# Shaping a nanobody against a TF-B3 domain-containing protein

The target, a TF-B3 domain-containing protein from Malvaceae: MASFTKELSEVDAKKQMAIPSNFVEHLPSHGGGNTIYLPVVDVDGKVWRFGYYTRSGENSQYPKPVFQGDWHQFVKAKKLVAGDQIIFRIERDAAGHERYTIAAQKPTKLFGHVLDWGKEF

The starting nanobody: EVQLVESGGGLVKPGGSLRLSCAASGFTVSNYHLAWFRQAPGKEREFVSKILSSGLTYYADSVKGRFTISRDNAKNSLYLQMNSLRAEDTAVYYCARQTIGPVYLDYIWGQGTLVTVSS

A model of the two together, with the target as the first chain:
């Protein structure tokens, strides 16, 4: 049911993806720790283990949770760059169980403007 | 060992109220997302309500405005206040703690408590 769509920044594509603040409440709790690993399924059915990390509050007034870990491998495998888009969803499968899924899209541009987003991959 | 024990089920007339309790052990309730589900005879288990570790709450459309989920961190317990009960609310009610499986979001379940709403 819940989802977010994000056009990747350079930092998102090269380092770690900042999670939109309005989606954090839909992610699992850390159970008292700083990092948990989320299974995230792509369009091809591959399960990635994204590190869902939130910096402890020691030296950050506004900590920004991020995806890391297999996120880097996902970006490399899908050949994503800044300006590409991802869609992150909570989906219910045919058996009624909920899981996280991710898809990517490339922009179709004309004269530098995004006209449309391509097929999910 | 993680355990969830429901109580408070019983027989109640339509329009009545009932309060379910869930005593948790082996973990701190405020660190986890917790939920109530129910299963009527011959039907699949269905979502009723959840409370996130943050305190944010969610309800199935069928129970909105009638049921209230809450927790007491000092007693390490989860509750479901059920008002304006209807025959369709008859089910075994389960307390659950959300977990992360290898692919799916999953739950650790209690054994359930029966609620019967009958004229």
């Amino acid at each position: 049911m819940a989802s977010f769509t994000k056009e990747l920044s350079e930092v998102d594509a090269k380092k770690q993806m900042a999670i939109p603040s309005n989606f954090v409440e839909h992610l699992p709790s850390h159970g008292g720790g700083n990092t948990i690993y989320l299974p995230v399924v792509d369009v091809d059915g591959k399960v990635w283990r994204f590190g869902y990390y939130t910096r402890s509050g020691e030296n950050s007034q506004y900590p920004k949770p991020v995806f890391q870990g297999d996120w880097h491998q996902f970006v490399k495998a899908k050949k994503l760059v800044a300006g590409d888009q991802i869609i992150f969803r909570i989906e219910r499968d045919a058996a009624g169980h909920e899981r996280y899924t991710i898809a990517a899209q490339k922009p179709t541009k004309l004269f530098g403007h995004v006209l449309d987003w391509g097929k999910e991959f | 060992e993680v355990q969830l024990v429901e109580s408070g089920g019983g027989l109640v007339k339509p329009g009545g109220s009932l309060r379910l309790s869930c005593a948790a052990s082996g973990f701190t309730v405020s660190n986890y997302h917790l939920a109530w589900f129910r299963q009527a005879p011959g039907k699949e288990r269905e979502f009723v309500s959840k409370i996130l570790s943050s305190g944010l709450t969610y309800y199935a459309d069928s129970v909105k405005g009638r049921f209230t989920i809450s927790r007491d961190n000092a007693k390490n317990s989860l509750y479901l206040q059920m008002n304006s009960l209807r025959a369709e609310d008859t089910a075994v009610y389960y307390c659950a703690r959300q977990t992360i499986g290898p692919v799916y979001l999953d739950y650790i379940w209690g054994q359930g408590t029966l609620v019967t709403v009958s004229s």

The site includes target residues Glu25 to Gly31, the strand residues Pro39 and Arg49, and a hairpin from Arg92 to Tyr100. The binder's CDR1 and CDR2 loops meet the first stretch, while CDR3 reaches the strands and hairpin. Numbering is sequential along each chain and follows no antibody scheme. All structures and outcomes here are computed, and none has been tested experimentally.

Each round mutates the working design, the best binder so far.

## CDR3 and its neighbouring loops

Q: Binder Ile100 rests against target Pro28 and Pro39, and binder Pro102 hydrogen-bonds through its backbone to target Arg49. What do Ile100Pro and Pro102Ile do together?

A: The pair scores below the starting design, and its placement is uncertain. Moving a proline may reshape CDR3.

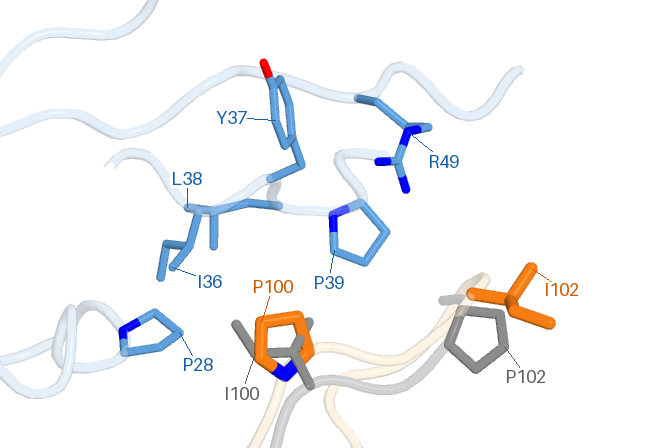
Ile100Pro and Pro102Ile near target Pro28, Pro39 and Arg49, with old side chains gray, new ones orange and target residues blue. Only one of the repeated predictions is pictured each time, with dashes for its possible hydrogen bonds; only those that persist from model to model count as bonds in the text.

Q: Binder His33 hydrogen-bonds to the target's Leu27 backbone and touches Pro28 and Ser29. Binder Leu105 pairs backbones with target Glu98 and lies against it and Tyr100. How do His33Asn and Leu105Tyr fare?

A: They are far inferior by the score. No reliable pose emerges, and either mutation could be responsible.

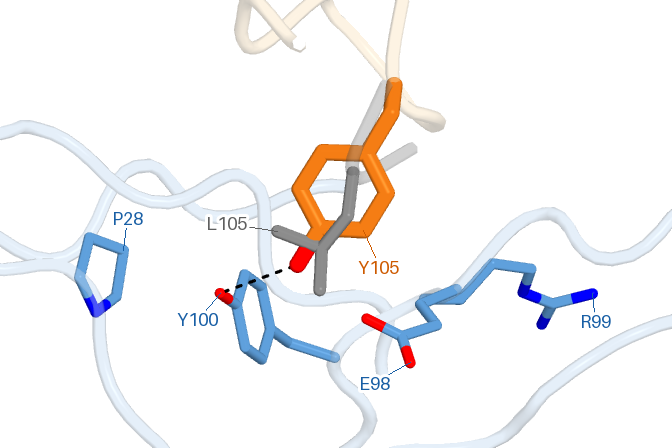
Leu105Tyr near target Glu98 and Tyr100.

Q: Binder Tyr104 lies along target His97, Glu98 and Arg99. What follows from Tyr104Pro?

A: It is predicted to impair binding greatly, leaving the pose unresolved. Proline removes the aromatic ring and may distort the backbone pairing next door.

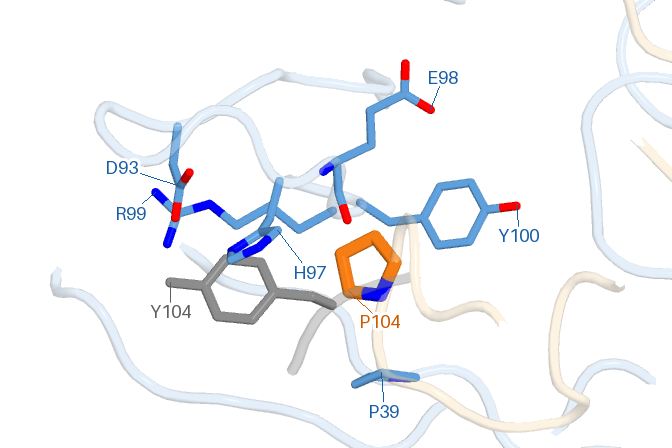
Tyr104Pro overlaid on the earlier pose, beside target His97, Glu98 and Arg99.

Q: Binder Ser53 grazes target Ser29, and binder Gly101 grazes target Pro39. What about Ser53Asn with Gly101Ile?

A: This variant scores far below the working design and cannot be placed reliably. Both side chains grow, so crowding is possible at either position.

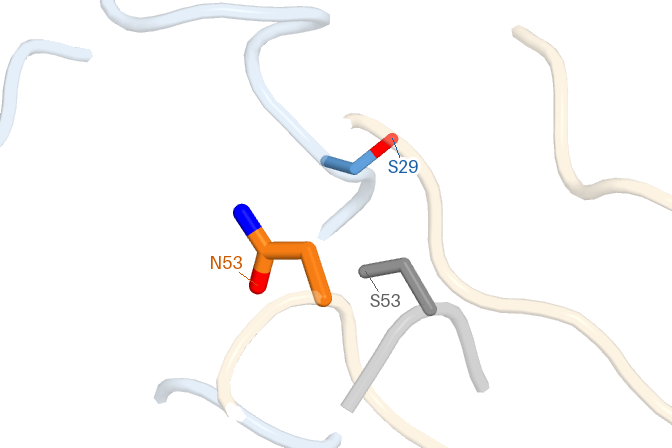
Ser53Asn beside target Ser29.

Q: What does Gly101Tyr do alone, at that light contact with target Pro39?

A: Predicted binding is greatly impaired, with no dependable pose. The loop may need glycine's small size or backbone freedom.

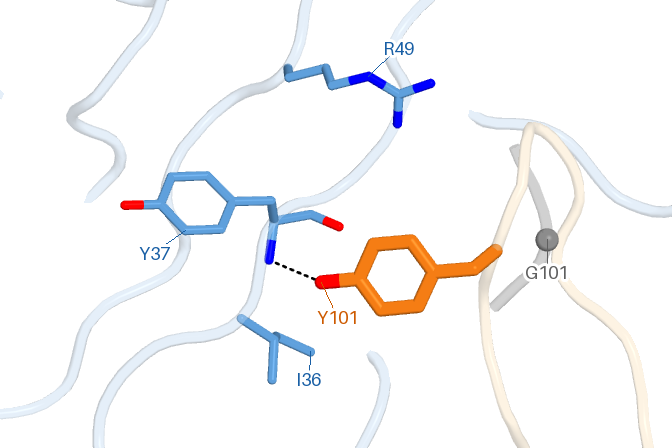
Gly101Tyr near target Ile36, Tyr37 and Arg49.

Q: Binder His33 and Leu105 bond to the target backbone at Leu27 and Glu98, respectively. How do His33Tyr and Leu105Tyr compare?

A: They score far below the working design, and the pose is unclear. Leu105Tyr is shared with the second round, making it a suspect, though it is not isolated.

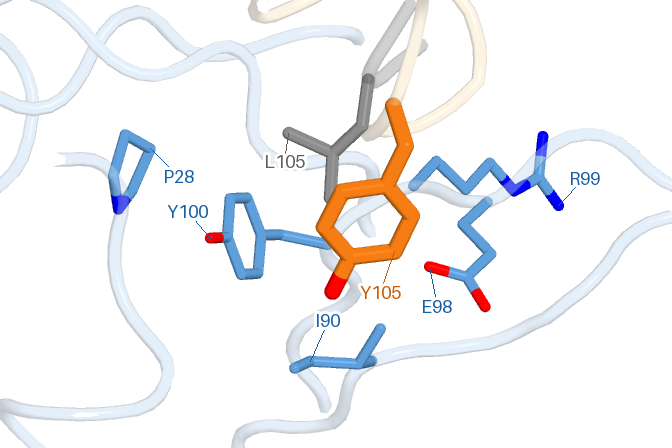
Leu105Tyr overlaid on the earlier pose, near target Glu98 and Tyr100.

Q: Binder Pro102 offers its backbone to target Arg49. What happens with Pro102Ile alone?

A: The score is essentially unchanged, and proline stays. Isoleucine only brushes target Pro39 and Arg49, so the hydrogen bond seems dispensable. This points to Ile100Pro, or the combination, as the first round's problem.

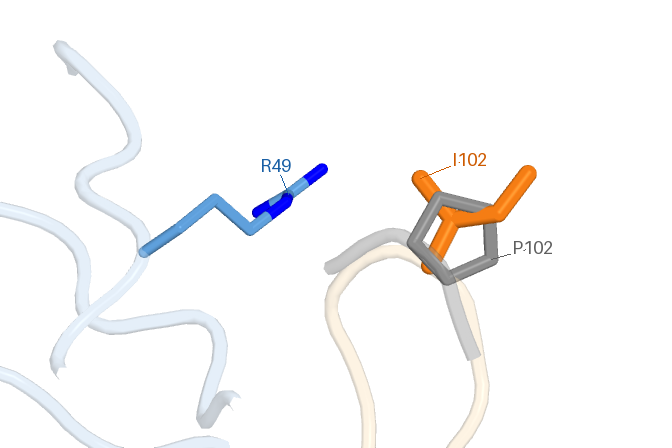
Pro102Ile beside target Arg49.

## Around target Glu25 to Ser29

Q: Binder His33 bonds to target Leu27 and leans on Pro28 and Ser29. How does His33Gln fare?

A: It is inferior by the score. Glutamine loses the bond and merely skims target Ser29, while binder Asn31 loses contact with target Gly31. Histidine's rigid ring probably positions its polar group better.

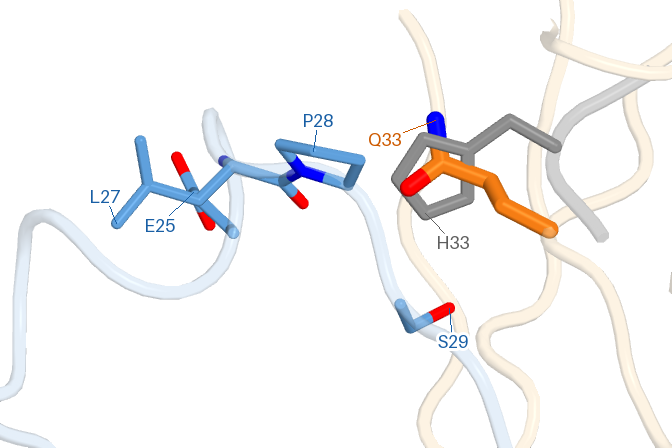
His33Gln near target Leu27, Pro28 and Ser29.

Q: Binder Leu56 has no consistent contact with the target. What does Leu56Ser change?

A: It is predicted to improve binding and joins the working design. Binder Ser56 and Ser54 now hydrogen-bond to target Glu25, and binder His33 reaches that residue's backbone. Binder Tyr32 and His33 lose some packing, but hydroxyl groups gathered around a carboxylate plausibly outweigh that.

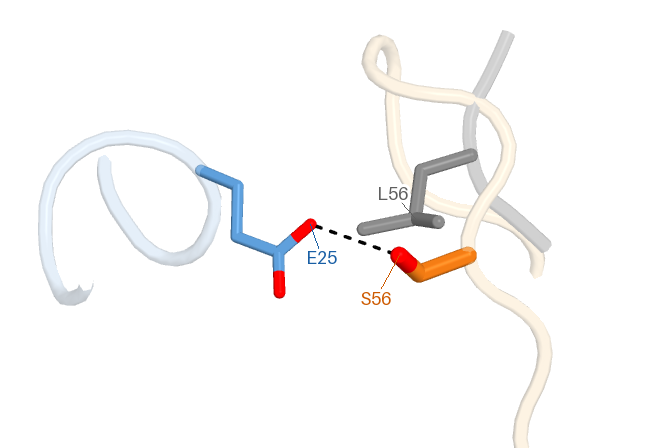
Leu56Ser beside target Glu25.

## The target hairpin and binder CDR2

Q: Binder Tyr104 now rests on target His97 and Arg99. What is the effect of Tyr104Arg?

A: It scores above the working design and is kept. Arginine lies against target Arg99, binder Phe37 meets target Gly96, and binder Lys50 approaches the similarly charged target Arg92. These contacts do not clearly explain the gain, though the hairpin's acidic residues may favor a positive charge.

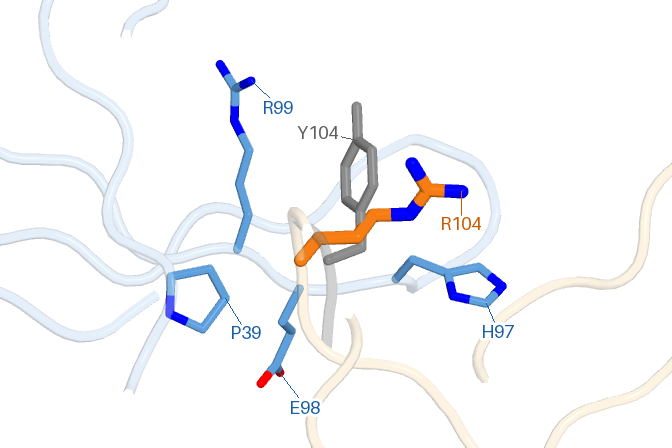
Tyr104Arg near target His97, Glu98 and Arg99.

Q: Binder Lys50 forms a salt bridge with target Glu98 near Arg92, and binder Ser54 hydrogen-bonds to target Glu25. What do Lys50Asn and Ser54Asn bring?

A: A large predicted impairment follows, with no trustworthy pose. Removing the charge or disturbing the serine bond could each account for it.

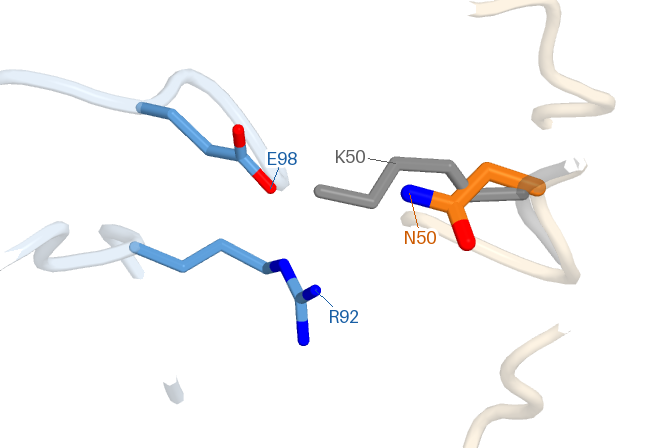
Lys50Asn overlaid on the earlier pose, near target Arg92 and Glu98.

Q: Binder Ser53 just reaches target Ser29. How does Ser53Thr compare?

A: Threonine scores below serine. The faint contact persists, so the contacts offer no explanation.

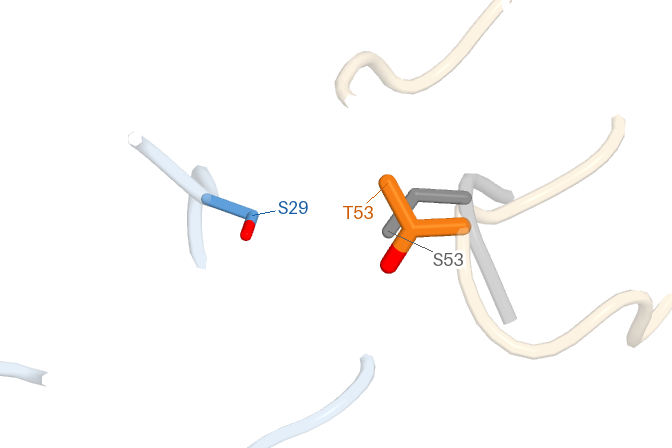
Ser53Thr beside target Ser29.

Q: Binder Tyr107 brushes target Gly96 and His97. What comes of Tyr107Phe?

A: By the score it is far inferior, and its placement is uncertain. Only a hydroxyl is removed, suggesting a role for that group that the light contacts do not reveal.

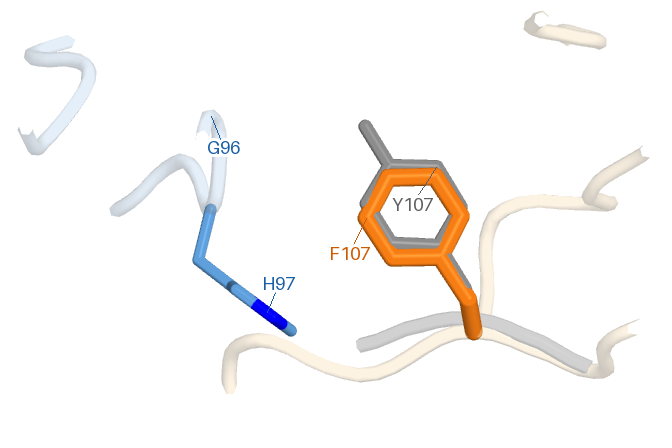
Tyr107Phe overlaid on the earlier pose, beside target Gly96 and His97.

## The binder's partners for Glu25

Q: Binder Ser56 hydrogen-bonds to target Glu25. What does Ser56Phe do?

A: It scores far below the working design. Phenylalanine finds no steady partner and the binder shifts. Its Asn31 gains a backbone bond to target Ser29, but its His33, Phe47 and Leu52 lose contacts with target Glu25, Arg92 and His26, respectively. With leucine also inferior here, a small polar residue appears preferable.

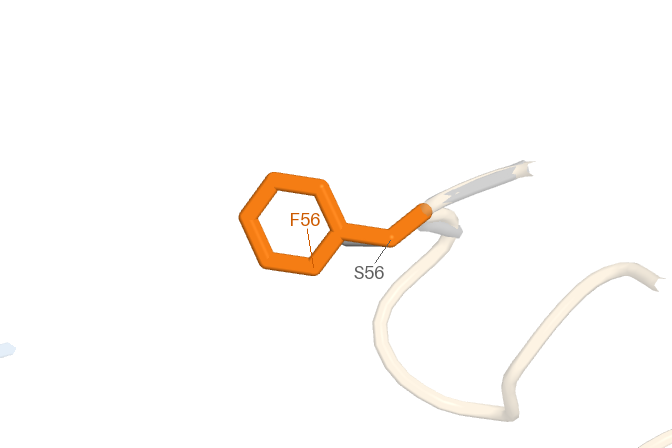
Ser56Phe, with the old binder overlaid on the new pose and no target residue near enough to draw.

Q: Binder His33 bonds to the backbone of target Glu25 and Leu27, and binder Ser56 also bonds to Glu25. What about His33Phe with Ser56Arg?

A: Together they are predicted to impair binding severely, and no reliable pose forms. Phenylalanine cannot make histidine's hydrogen bonds, and arginine may be too long despite its complementary charge. Their effects cannot be separated.

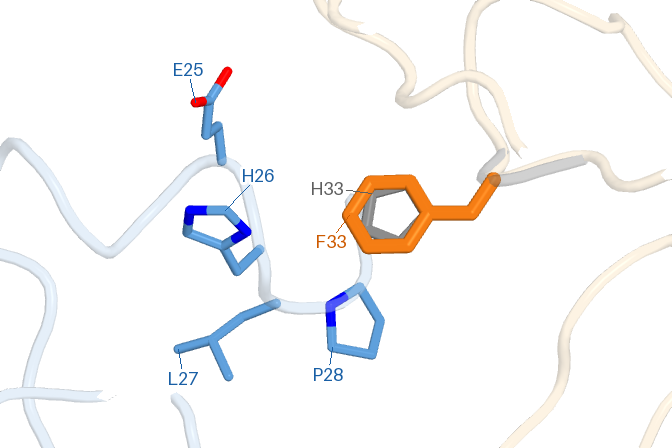
His33Phe overlaid on the earlier pose, near target Glu25 and Leu27.

## Along the target strands

Q: Binder Ile100 sits against target Pro28 and Pro39, and binder Arg104 against target Arg99. How do Ile100Val and Arg104Tyr fare?

A: The pair is far inferior by the score. Valine keeps both proline contacts, tyrosine bonds to target Asp93 and touches His97 and Arg99, and binder Asn31 bonds to target Ser29. However, binder Phe37 and Phe47 lose target Gly96 and Arg92, which may cost more than the new bonds supply.

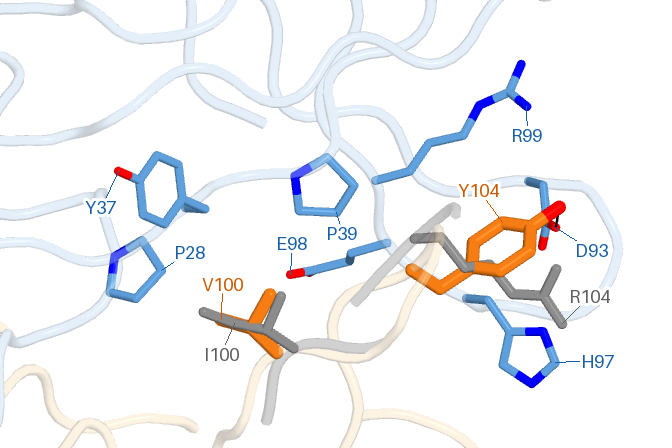
Ile100Val and Arg104Tyr near target Pro28, Pro39, Asp93 and Arg99.

Q: With binder Pro102 bonded to target Arg49 and binder Arg104 on target Arg99, what do Pro102Ile and Arg104Tyr do?

A: They score far below the working design. The Arg49 bond survives and tyrosine again reaches target Asp93, but both framework contacts disappear, as does that of binder Leu52 with target His26. Since Pro102Ile is neutral in the starting design, losing arginine is the likelier cause.

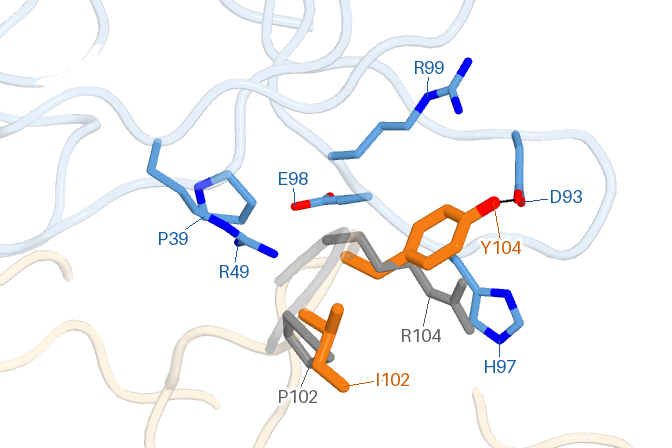
Pro102Ile and Arg104Tyr near target Arg49, Asp93 and Arg99.

Q: Binder Tyr58 skims target Glu25 and His26, and binder Asp106 skims target His97. What results from Tyr58Glu and Asp106Glu?

A: The pair is superior by the score, and both are kept. Binder Glu58 forms a salt bridge with target Arg92, although it also sits near the negative target Glu98. Binder Glu106 has no lasting contact. The bridge is a plausible reason, but neither mutation is tested alone.

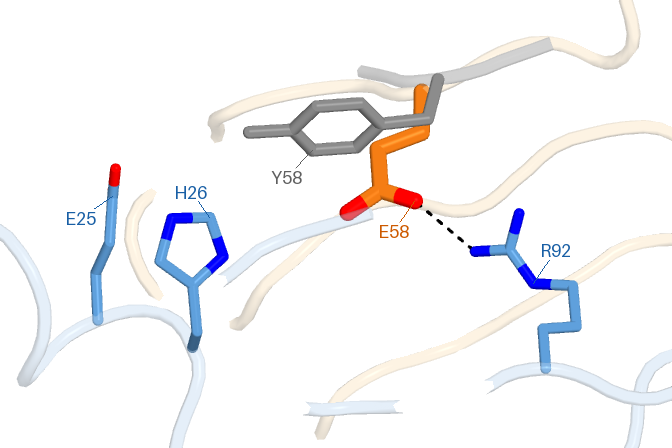
Tyr58Glu near target Glu25, His26 and Arg92.

## The whole interface

The best design carries Leu56Ser, Tyr58Glu, Tyr104Arg and Asp106Glu, and scores far above the start, with a confidently predicted interface: EVQLVESGGGLVKPGGSLRLSCAASGFTVSNYHLAWFRQAPGKEREFVSKILSSGSTEYADSVKGRFTISRDNAKNSLYLQMNSLRAEDTAVYYCARQTIGPVRLEYIWGQGTLVTVSS

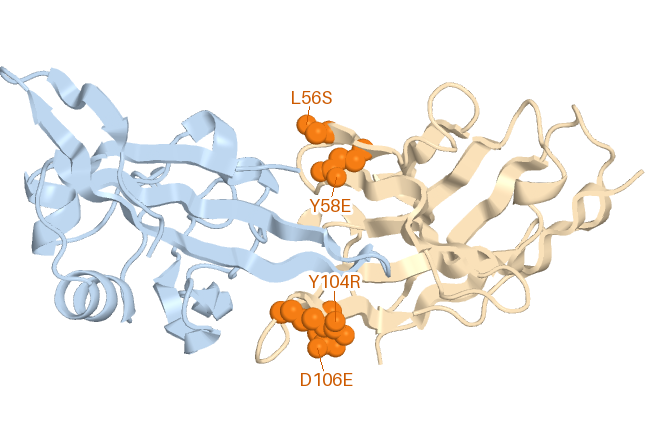
The final complex, with the target pale blue, the binder pale orange and mutated side chains as orange spheres.

Around target Glu25, the predictions favor small hydroxyl side chains at binder positions 54 and 56, with binder His33 bonding to the target backbone. At the hairpin they favor complementary charges: in the final model, binder Lys50, Glu58 and Arg104 form salt bridges with target Glu98, Arg92 and Asp93, respectively.

Nonpolar contacts complete the modelled interface. Binder Ile100 covers target Pro28 and Pro39, binder Leu105 meets target Tyr100 while pairing backbones with Glu98, and the framework's Phe37 and Phe47 rest on the hairpin.

The predictions also favor keeping binder His33, Ser53, Gly101 and Tyr107. They argue against bulky hydrophobic residues at binder position 56, proline or a return to tyrosine at 104 and, less certainly, proline at 100 or tyrosine at 105.